The target is an addiction module toxin of the RelE/StbE family, from the Terrabacteria group.

Target sequence: MHKLRINPMATEDLIEIRDYIMKELENPTAAVNVVRKIIESYEQLKEFPMLGVDLSTKVNVQTDFRYLVSGSYIVFYQADNESVSIYRILYARRDYLKILFPNEVDID

Starting antibody Fv, with each chain numbered sequentially: VH: QVQLQESGAGLVKPSETLSLTCGVAGGSIRLYAWSWIRQPPGKGLEWIGEITLLLPPSYNPSLKSRVTISVDTSKSQFSLKLSSVTAADTAVYYCARLPYPNFEFDDTSYWGQGTLVTVSS VL: DIQMTQSPSILSASVGDRVTITCRASQSVLIDVAWYQQKPGKAPTLVIYDGDSLASGVPSRFSGTESGTEFTLTISSLQPDDFATYYCQQYKLGSSTFGQGTKLEIK

Structure prediction before any mutation:
Amino acid sequence: MHKLRINPMATEDLIEIRDYIMKELENPTAAVNVVRKIIESYEQLKEFPMLGVDLSTKVNVQTDFRYLVSGSYIVFYQADNESVSIYRILYARRDYLKILFPNEVDID
Amino acid sequence: QVQLQESGAGLVKPSETLSLTCGVAGGSIRLYAWSWIRQPPGKGLEWIGEITLLLPPSYNPSLKSRVTISVDTSKSQFSLKLSSVTAADTAVYYCARLPYPNFEFDDTSYWGQGTLVTVSS
Amino acid sequence: DIQMTQSPSILSASVGDRVTITCRASQSVLIDVAWYQQKPGKAPTLVIYDGDSLASGVPSRFSGTESGTEFTLTISSLQPDDFATYYCQQYKLGSSTFGQGTKLEIK
């Protein structure tokens, strides 16, 4: 079974998601439910680290990232033989390639 | 360096509310889980509960009806209230940052020094 | 409720001995188990987390293993500083439970 680590930036991503939904929906229960579903989706990676899609098959950049989709959000992670590292959790319609690869020249 | 410090009254009368605050220095309170643990004199550790910014608090089922844990990010503090106390609630109370599933942590735990709270008539 | 059954309650041993302390969870907790050392009058300190990860600053003679719901703390060659009380803890999301403790005493 793999060890699960969450990058501090990913924890901030979750807080931003919760706060946005609370503010826009004015419903703390809905915000908690969305955050809980995201956490539940990536907790599976302890048992199934290769469950996510290999991002290198979707982009023209060499990368070790994989991803899971949870509702409108994408969980980006890396896995090796011993651990899974959650890197970012981003809204699916955001320009997440620019966020993940800020030093790369225009990626399509 | 993260440092935790418990504060609050060391003597509480039966049926009243035990109230403690933990000050957090040297790190962000936003990114971690924060816990309360107690230890009756000469006995083992008992988890009381924990809180994050992301999810509602989780509580020990045996204490759940009497426990409230809250966090104040502007003061870098989290707190414990335990209502309707009896002599069985006499213990050393610790605040701590412990391992938490799916959260980053620094490969160690941080504990306050502990504060004895005595419940006596 | 997830119970953590820790054994033995008291363990007598000599410096240089290999010692093993066991915790059994009443249901699956994946790898979310930690081990703590506590000396009299002091707060506990973390020894092992996530089943087998060594905490910062802890000597390599300490190790953790897991098999299903059984978790083990091993000290490969006991040193004088290792005589203390040890607790296991499960921390599956939404709950936590400590074992009742093992007092490790000099023989």

All structures and binding effects here are computed estimates that only experiments could confirm.

The first step is VH L54→G in CDR-H2. In the starting design, which serves as the baseline, this leucine nestles against the target's helical residues L14, I15 and V35. Predicted binding is far weaker, and the leucine stays. The variant cannot be placed reliably on the target, so its contacts are unknown. Glycine probably leaves a hydrophobic patch uncovered, and it may also loosen the loop.

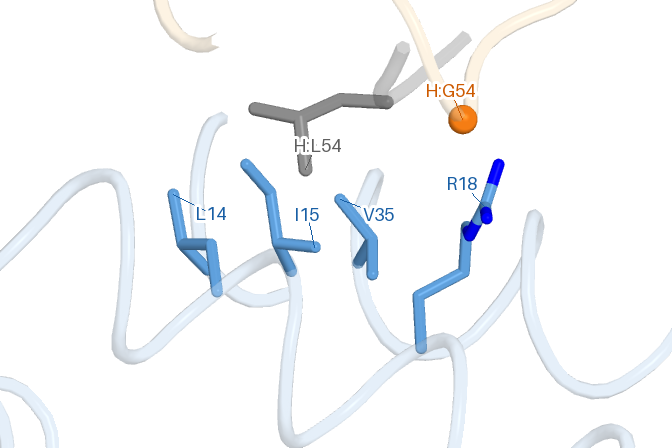
VH L54→G is laid onto the baseline pose near target L14, I15, R18 and V35, with the old side chain gray, the new residue orange and the target's residues blue. Dashes in these pictures mark polar contacts in a single prediction; the text goes by what most predictions agree on, which may be fewer bonds.

Next comes VH N102→S + VL L30→G. The CDR-H3 asparagine lies against target L4 and Y42, and the CDR-L1 leucine against target M1. The pair is superior by the score and enters the baseline. VH S102 stays against target Y42, makes a backbone hydrogen bond with it and also hydrogen-bonds to target E43, while VL G30 only grazes target M1. The added polar contacts could explain the gain, but with two simultaneous substitutions neither can take the credit alone.

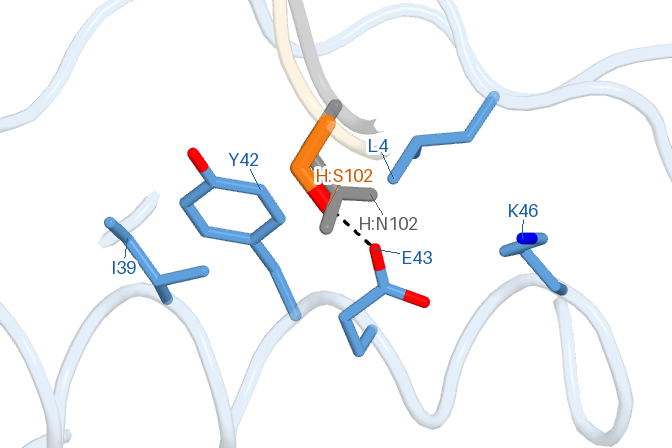
VH N102→S is shown with target L4, I39, Y42, E43 and K46.

VL G51→A adds a methyl group at a CDR-L2 position that has no lasting contact with the target. Predicted binding is essentially unchanged, so the baseline keeps glycine. The alanine does not engage the target either, and the loss of a contact elsewhere, between VH E104 and target I6, has no evident cost.

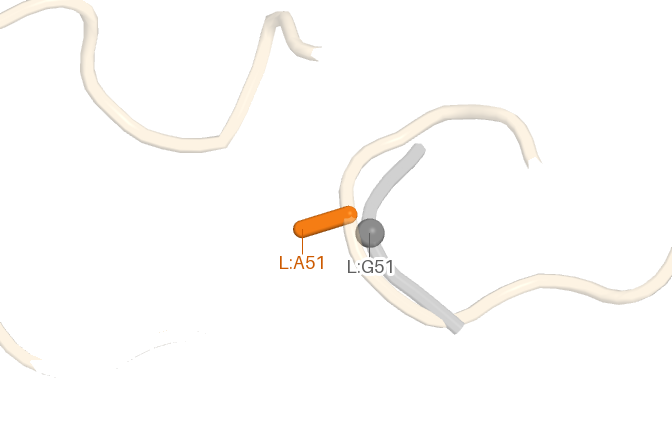
VL G51→A is shown, with no target residue near enough to draw.

In VL I31→D + VL S53→E, both original residues meet target K3, the isoleucine through packing and the serine through a hydrogen bond. This variant is inferior by the score and is set aside. VL D31 forms salt bridges with target K3 and K46, while VL E53 rests against target K3 without the hydrogen bond. New salt bridges do not guarantee a gain. VL already carries D32, D50 and D52, so two more carboxylates may bring repulsion and a cost for shedding water, although the step cannot show which substitution is responsible.

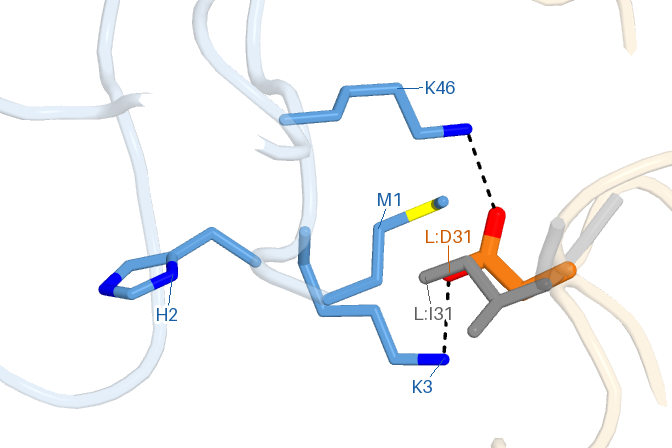
VL I31→D appears beside target M1, H2, K3 and K46.

VH E104→D shortens an acidic CDR-H3 side chain that touches target I6 and P8. The substitution is predicted to be harmless but brings no advantage, and it is not kept. The aspartate trades those contacts for a salt bridge with target R5, apparently an even exchange.

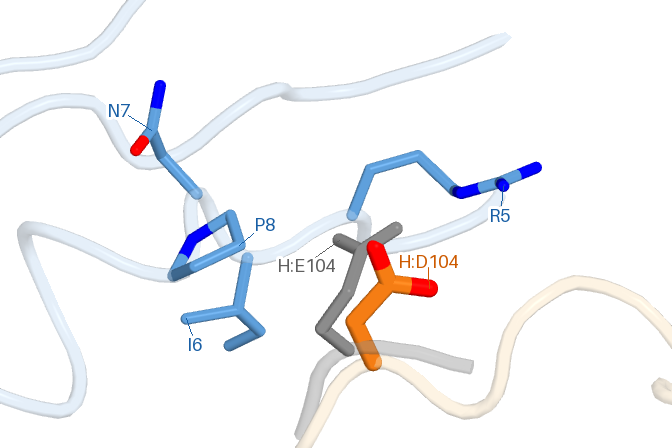
VH E104→D is shown with target R5, I6, N7 and P8.

The following step, VL D32→P, replaces a CDR-L1 aspartate that forms a salt bridge with target K46. Predicted binding is weaker, and the baseline retains aspartate. Proline makes no persistent contact with the target. Losing the charge pair is the simplest explanation, though the ring's restriction of the backbone may also disturb the loop.

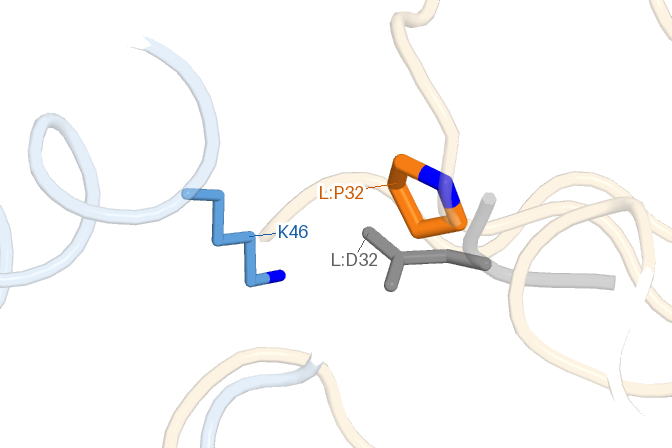
VL D32→P is drawn with target K46.

VH L31→H alters a CDR-H1 leucine that leans on target T11 and E12. By the score the two designs are about level, so leucine remains. Histidine preserves the contact with target T11 and hydrogen-bonds to target E12, while VH E104 loses touch with target I6. This partly polar stretch of helix seems to accept a hydrogen-bonding partner about as readily as a nonpolar one.

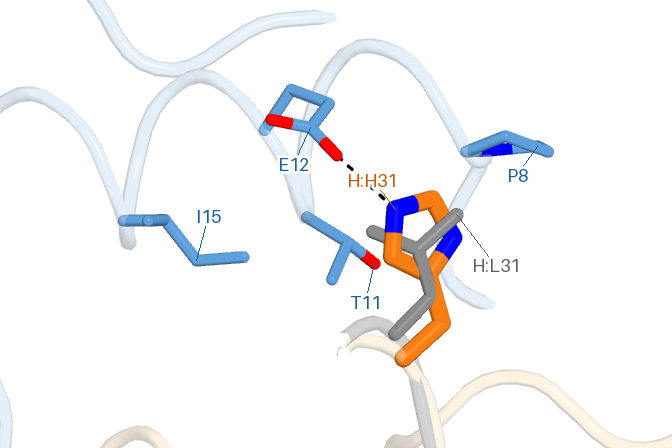
VH L31→H appears with target P8, T11, E12 and I15.

VH E104→Y returns to the glutamate lying against target I6 and P8. It is predicted to be helpful and joins the baseline. The tyrosine keeps the contact with target P8, and two others appear: VH F103 meets target T11, and VL D50 forms a salt bridge with target R5. Aromatic rings often sit well against proline, so the benefit may come from that pairing, from the adjustments around it, or from both.

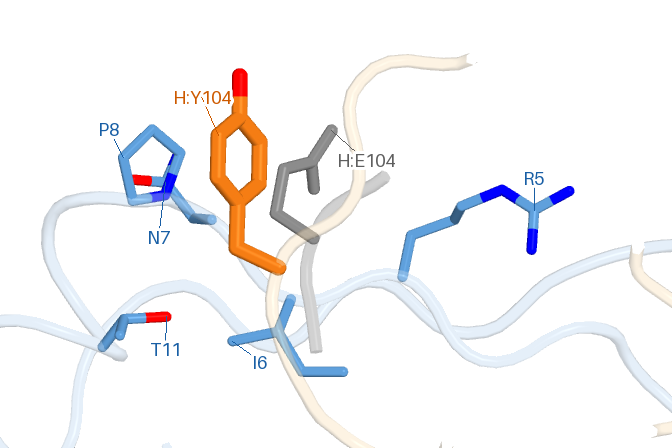
VH E104→Y is shown among target R5, I6, N7, P8 and T11.

VH S102→N restores the starting residue at this position. The serine currently touches target Y42 and E43, with a backbone hydrogen bond to the former and another hydrogen bond to the latter. Predicted binding hardly moves, and serine is retained. Asparagine keeps both bonds, adds one to target K46 and lies against target L4 and E43. Either small polar residue seems adequate in this setting, which cautions against crediting serine alone for the earlier paired gain.

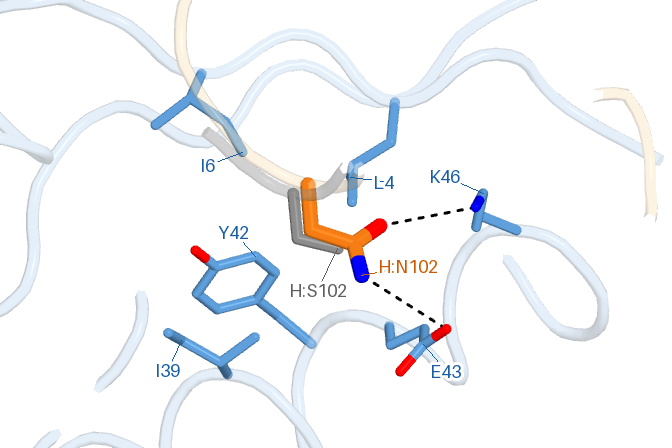
VH S102→N is drawn with target L4, I6, I39, Y42, E43 and K46.

VH Y100→R changes a CDR-H3 tyrosine that makes no sustained contact with the target. The variant is superior by the score and becomes the baseline. Arginine has no sustained contact either, but the contacts of its neighbors shift. VH F103 exchanges packing against target T11 for a backbone hydrogen bond to it and reaches target I39, while VH F105 meets target R5. Packing is lost between VH S102 and target Y42, and between VH Y104 and target P8. The effect is probably indirect, perhaps through loop shape or charge, and the contacts do not settle which.

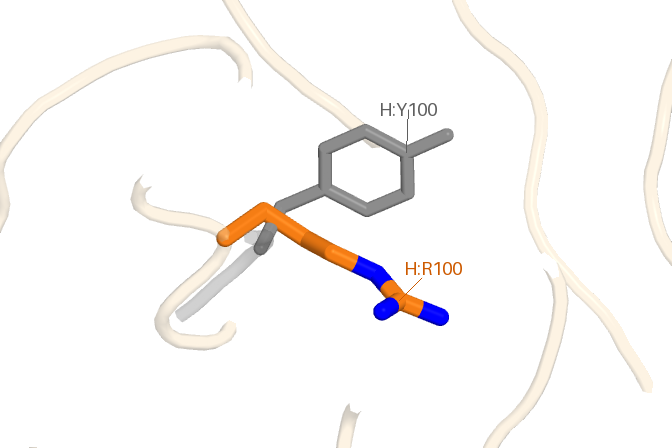
VH Y100→R is shown, with no target residue within drawing range.

VL I31→L swaps the isoleucine beside target K3 for its isomer. The change is predicted to be neutral and is not carried forward. Leucine touches both M1 and K3 of the target, and VL L93 picks up a contact with target E43. Extra contact with a chain end and a charged side chain may simply be worth little.

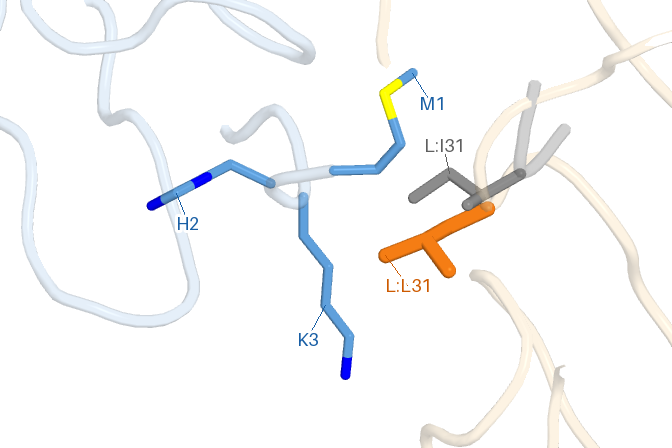
VL I31→L appears beside target M1, H2 and K3.

With VL S53→Q, a longer polar side chain replaces the serine that hydrogen-bonds to target K3. The result is neither superior nor inferior by the score, and serine stays. Glutamine rests against target K3 without that bond, which therefore looks dispensable. By inference, the earlier acidic pair suffered more from its added charge or the removal of VL I31 than from losing this bond.

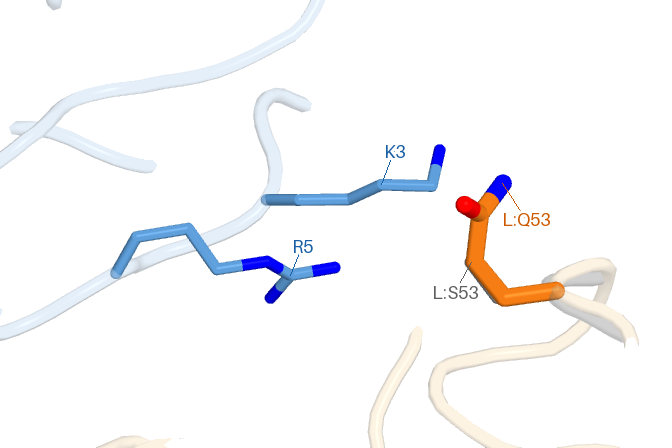
VL S53→Q is shown with target K3 and R5.

VH F105→Y + VL A55→G involves a phenylalanine lying along target R5 and a CDR-L2 alanine with no regular partner on the target. Predicted binding is much the same, so neither substitution is adopted. The tyrosine still lies along target R5, and the glycine remains unengaged. Both aromatic rings presumably offer the arginine a similar flat surface.

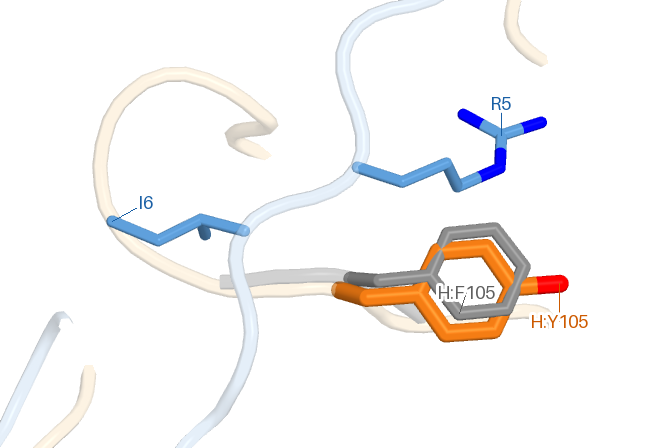
VH F105→Y is drawn with target R5 and I6.

In VH L31→T + VH L53→M, the first leucine touches target T11 and E12, and the second makes a backbone hydrogen bond to target R18. Together they are predicted to be harmless, without a gain, and the baseline stands. Threonine contacts target T11 and I15, while VH R30 switches its salt bridge from target E12 to target D19. Methionine preserves the bond to target R18, plausibly because a backbone interaction depends little on the side chain.

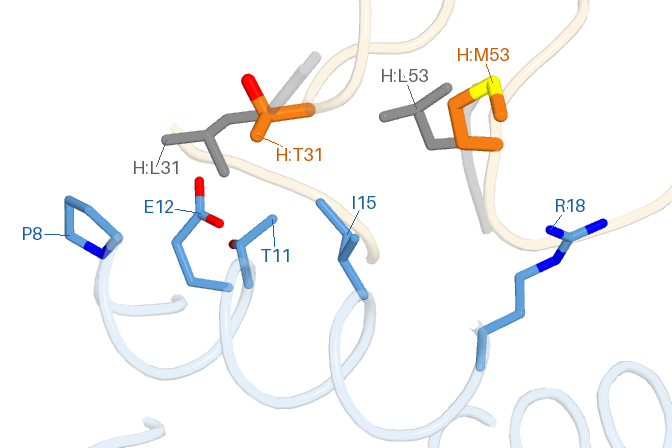
VH L31→T + VH L53→M is shown with target P8, T11, E12, I15 and R18.

VH P101→I + VH S102→V changes adjacent CDR-H3 residues. The proline only brushes target L4 and I6, while the serine holds its hydrogen bonds to target Y42 and E43. The pair is predicted to be very harmful and is dropped. Isoleucine contacts target L4 and K46, and valine contacts target I39, but both hydrogen bonds vanish. VH F103 also loses target T11 and I39, and VH F105 loses target R5, although VH Y104 regains target P8. Removing proline's rigidity, serine's hydroxyl or both probably unsettles the loop.

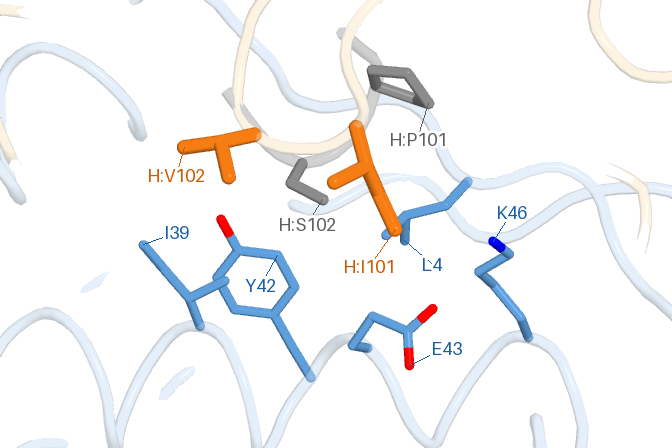
VH P101→I + VH S102→V appears with target L4, I39, Y42, E43 and K46.

The best design in the series carries VH Y100→R + VH N102→S + VH E104→Y + VL L30→G. It is far superior to the start by the score, and its interface is modelled with confidence.

Its sequence is: VH: QVQLQESGAGLVKPSETLSLTCGVAGGSIRLYAWSWIRQPPGKGLEWIGEITLLLPPSYNPSLKSRVTISVDTSKSQFSLKLSSVTAADTAVYYCARLPRPSFYFDDTSYWGQGTLVTVSS VL: DIQMTQSPSILSASVGDRVTITCRASQSVGIDVAWYQQKPGKAPTLVIYDGDSLASGVPSRFSGTESGTEFTLTISSLQPDDFATYYCQQYKLGSSTFGQGTKLEIK

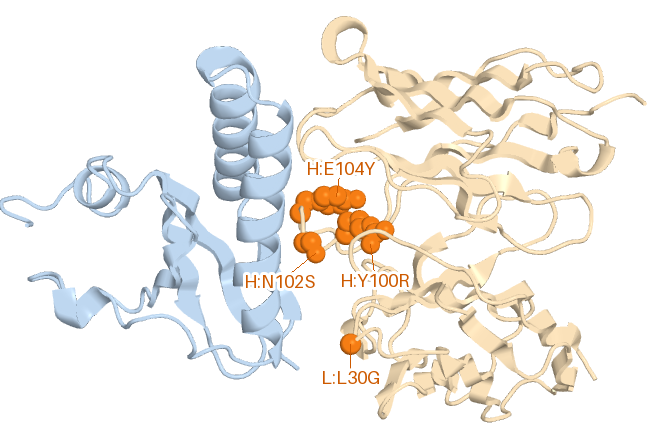
The whole final complex shows the target in pale blue and the binder in pale orange, with side chains that differ from the start as orange spheres.

Against this target, the predictions favor hydrophobic cover for the helices. VH L54 sits on target L14, I15 and V35, flanked by VH L55 and P56, which are not varied here. In CDR-H3, they favor proline at VH 101 alongside a small polar residue at VH 102, serine or asparagine, that can hydrogen-bond to target Y42 and E43. Aromatic residues at VH 103 and 105 meet target I39 and R5, respectively. Arginine at VH 100 and tyrosine at VH 104 are also preferred, although neither holds a steady target contact in the final model.

The target's basic residues K46, R5 and K3 pair with VL D32, D50 and D52, respectively, of which only the first is probed by substitution. VH 31, VH 53 and VL 53 allow some variety. The predictions argue against stripping the side chain from VH 54, putting proline at VL 32, adding acids at VL 31 and 53 together, or replacing VH 101 and 102 together with branched hydrophobic residues.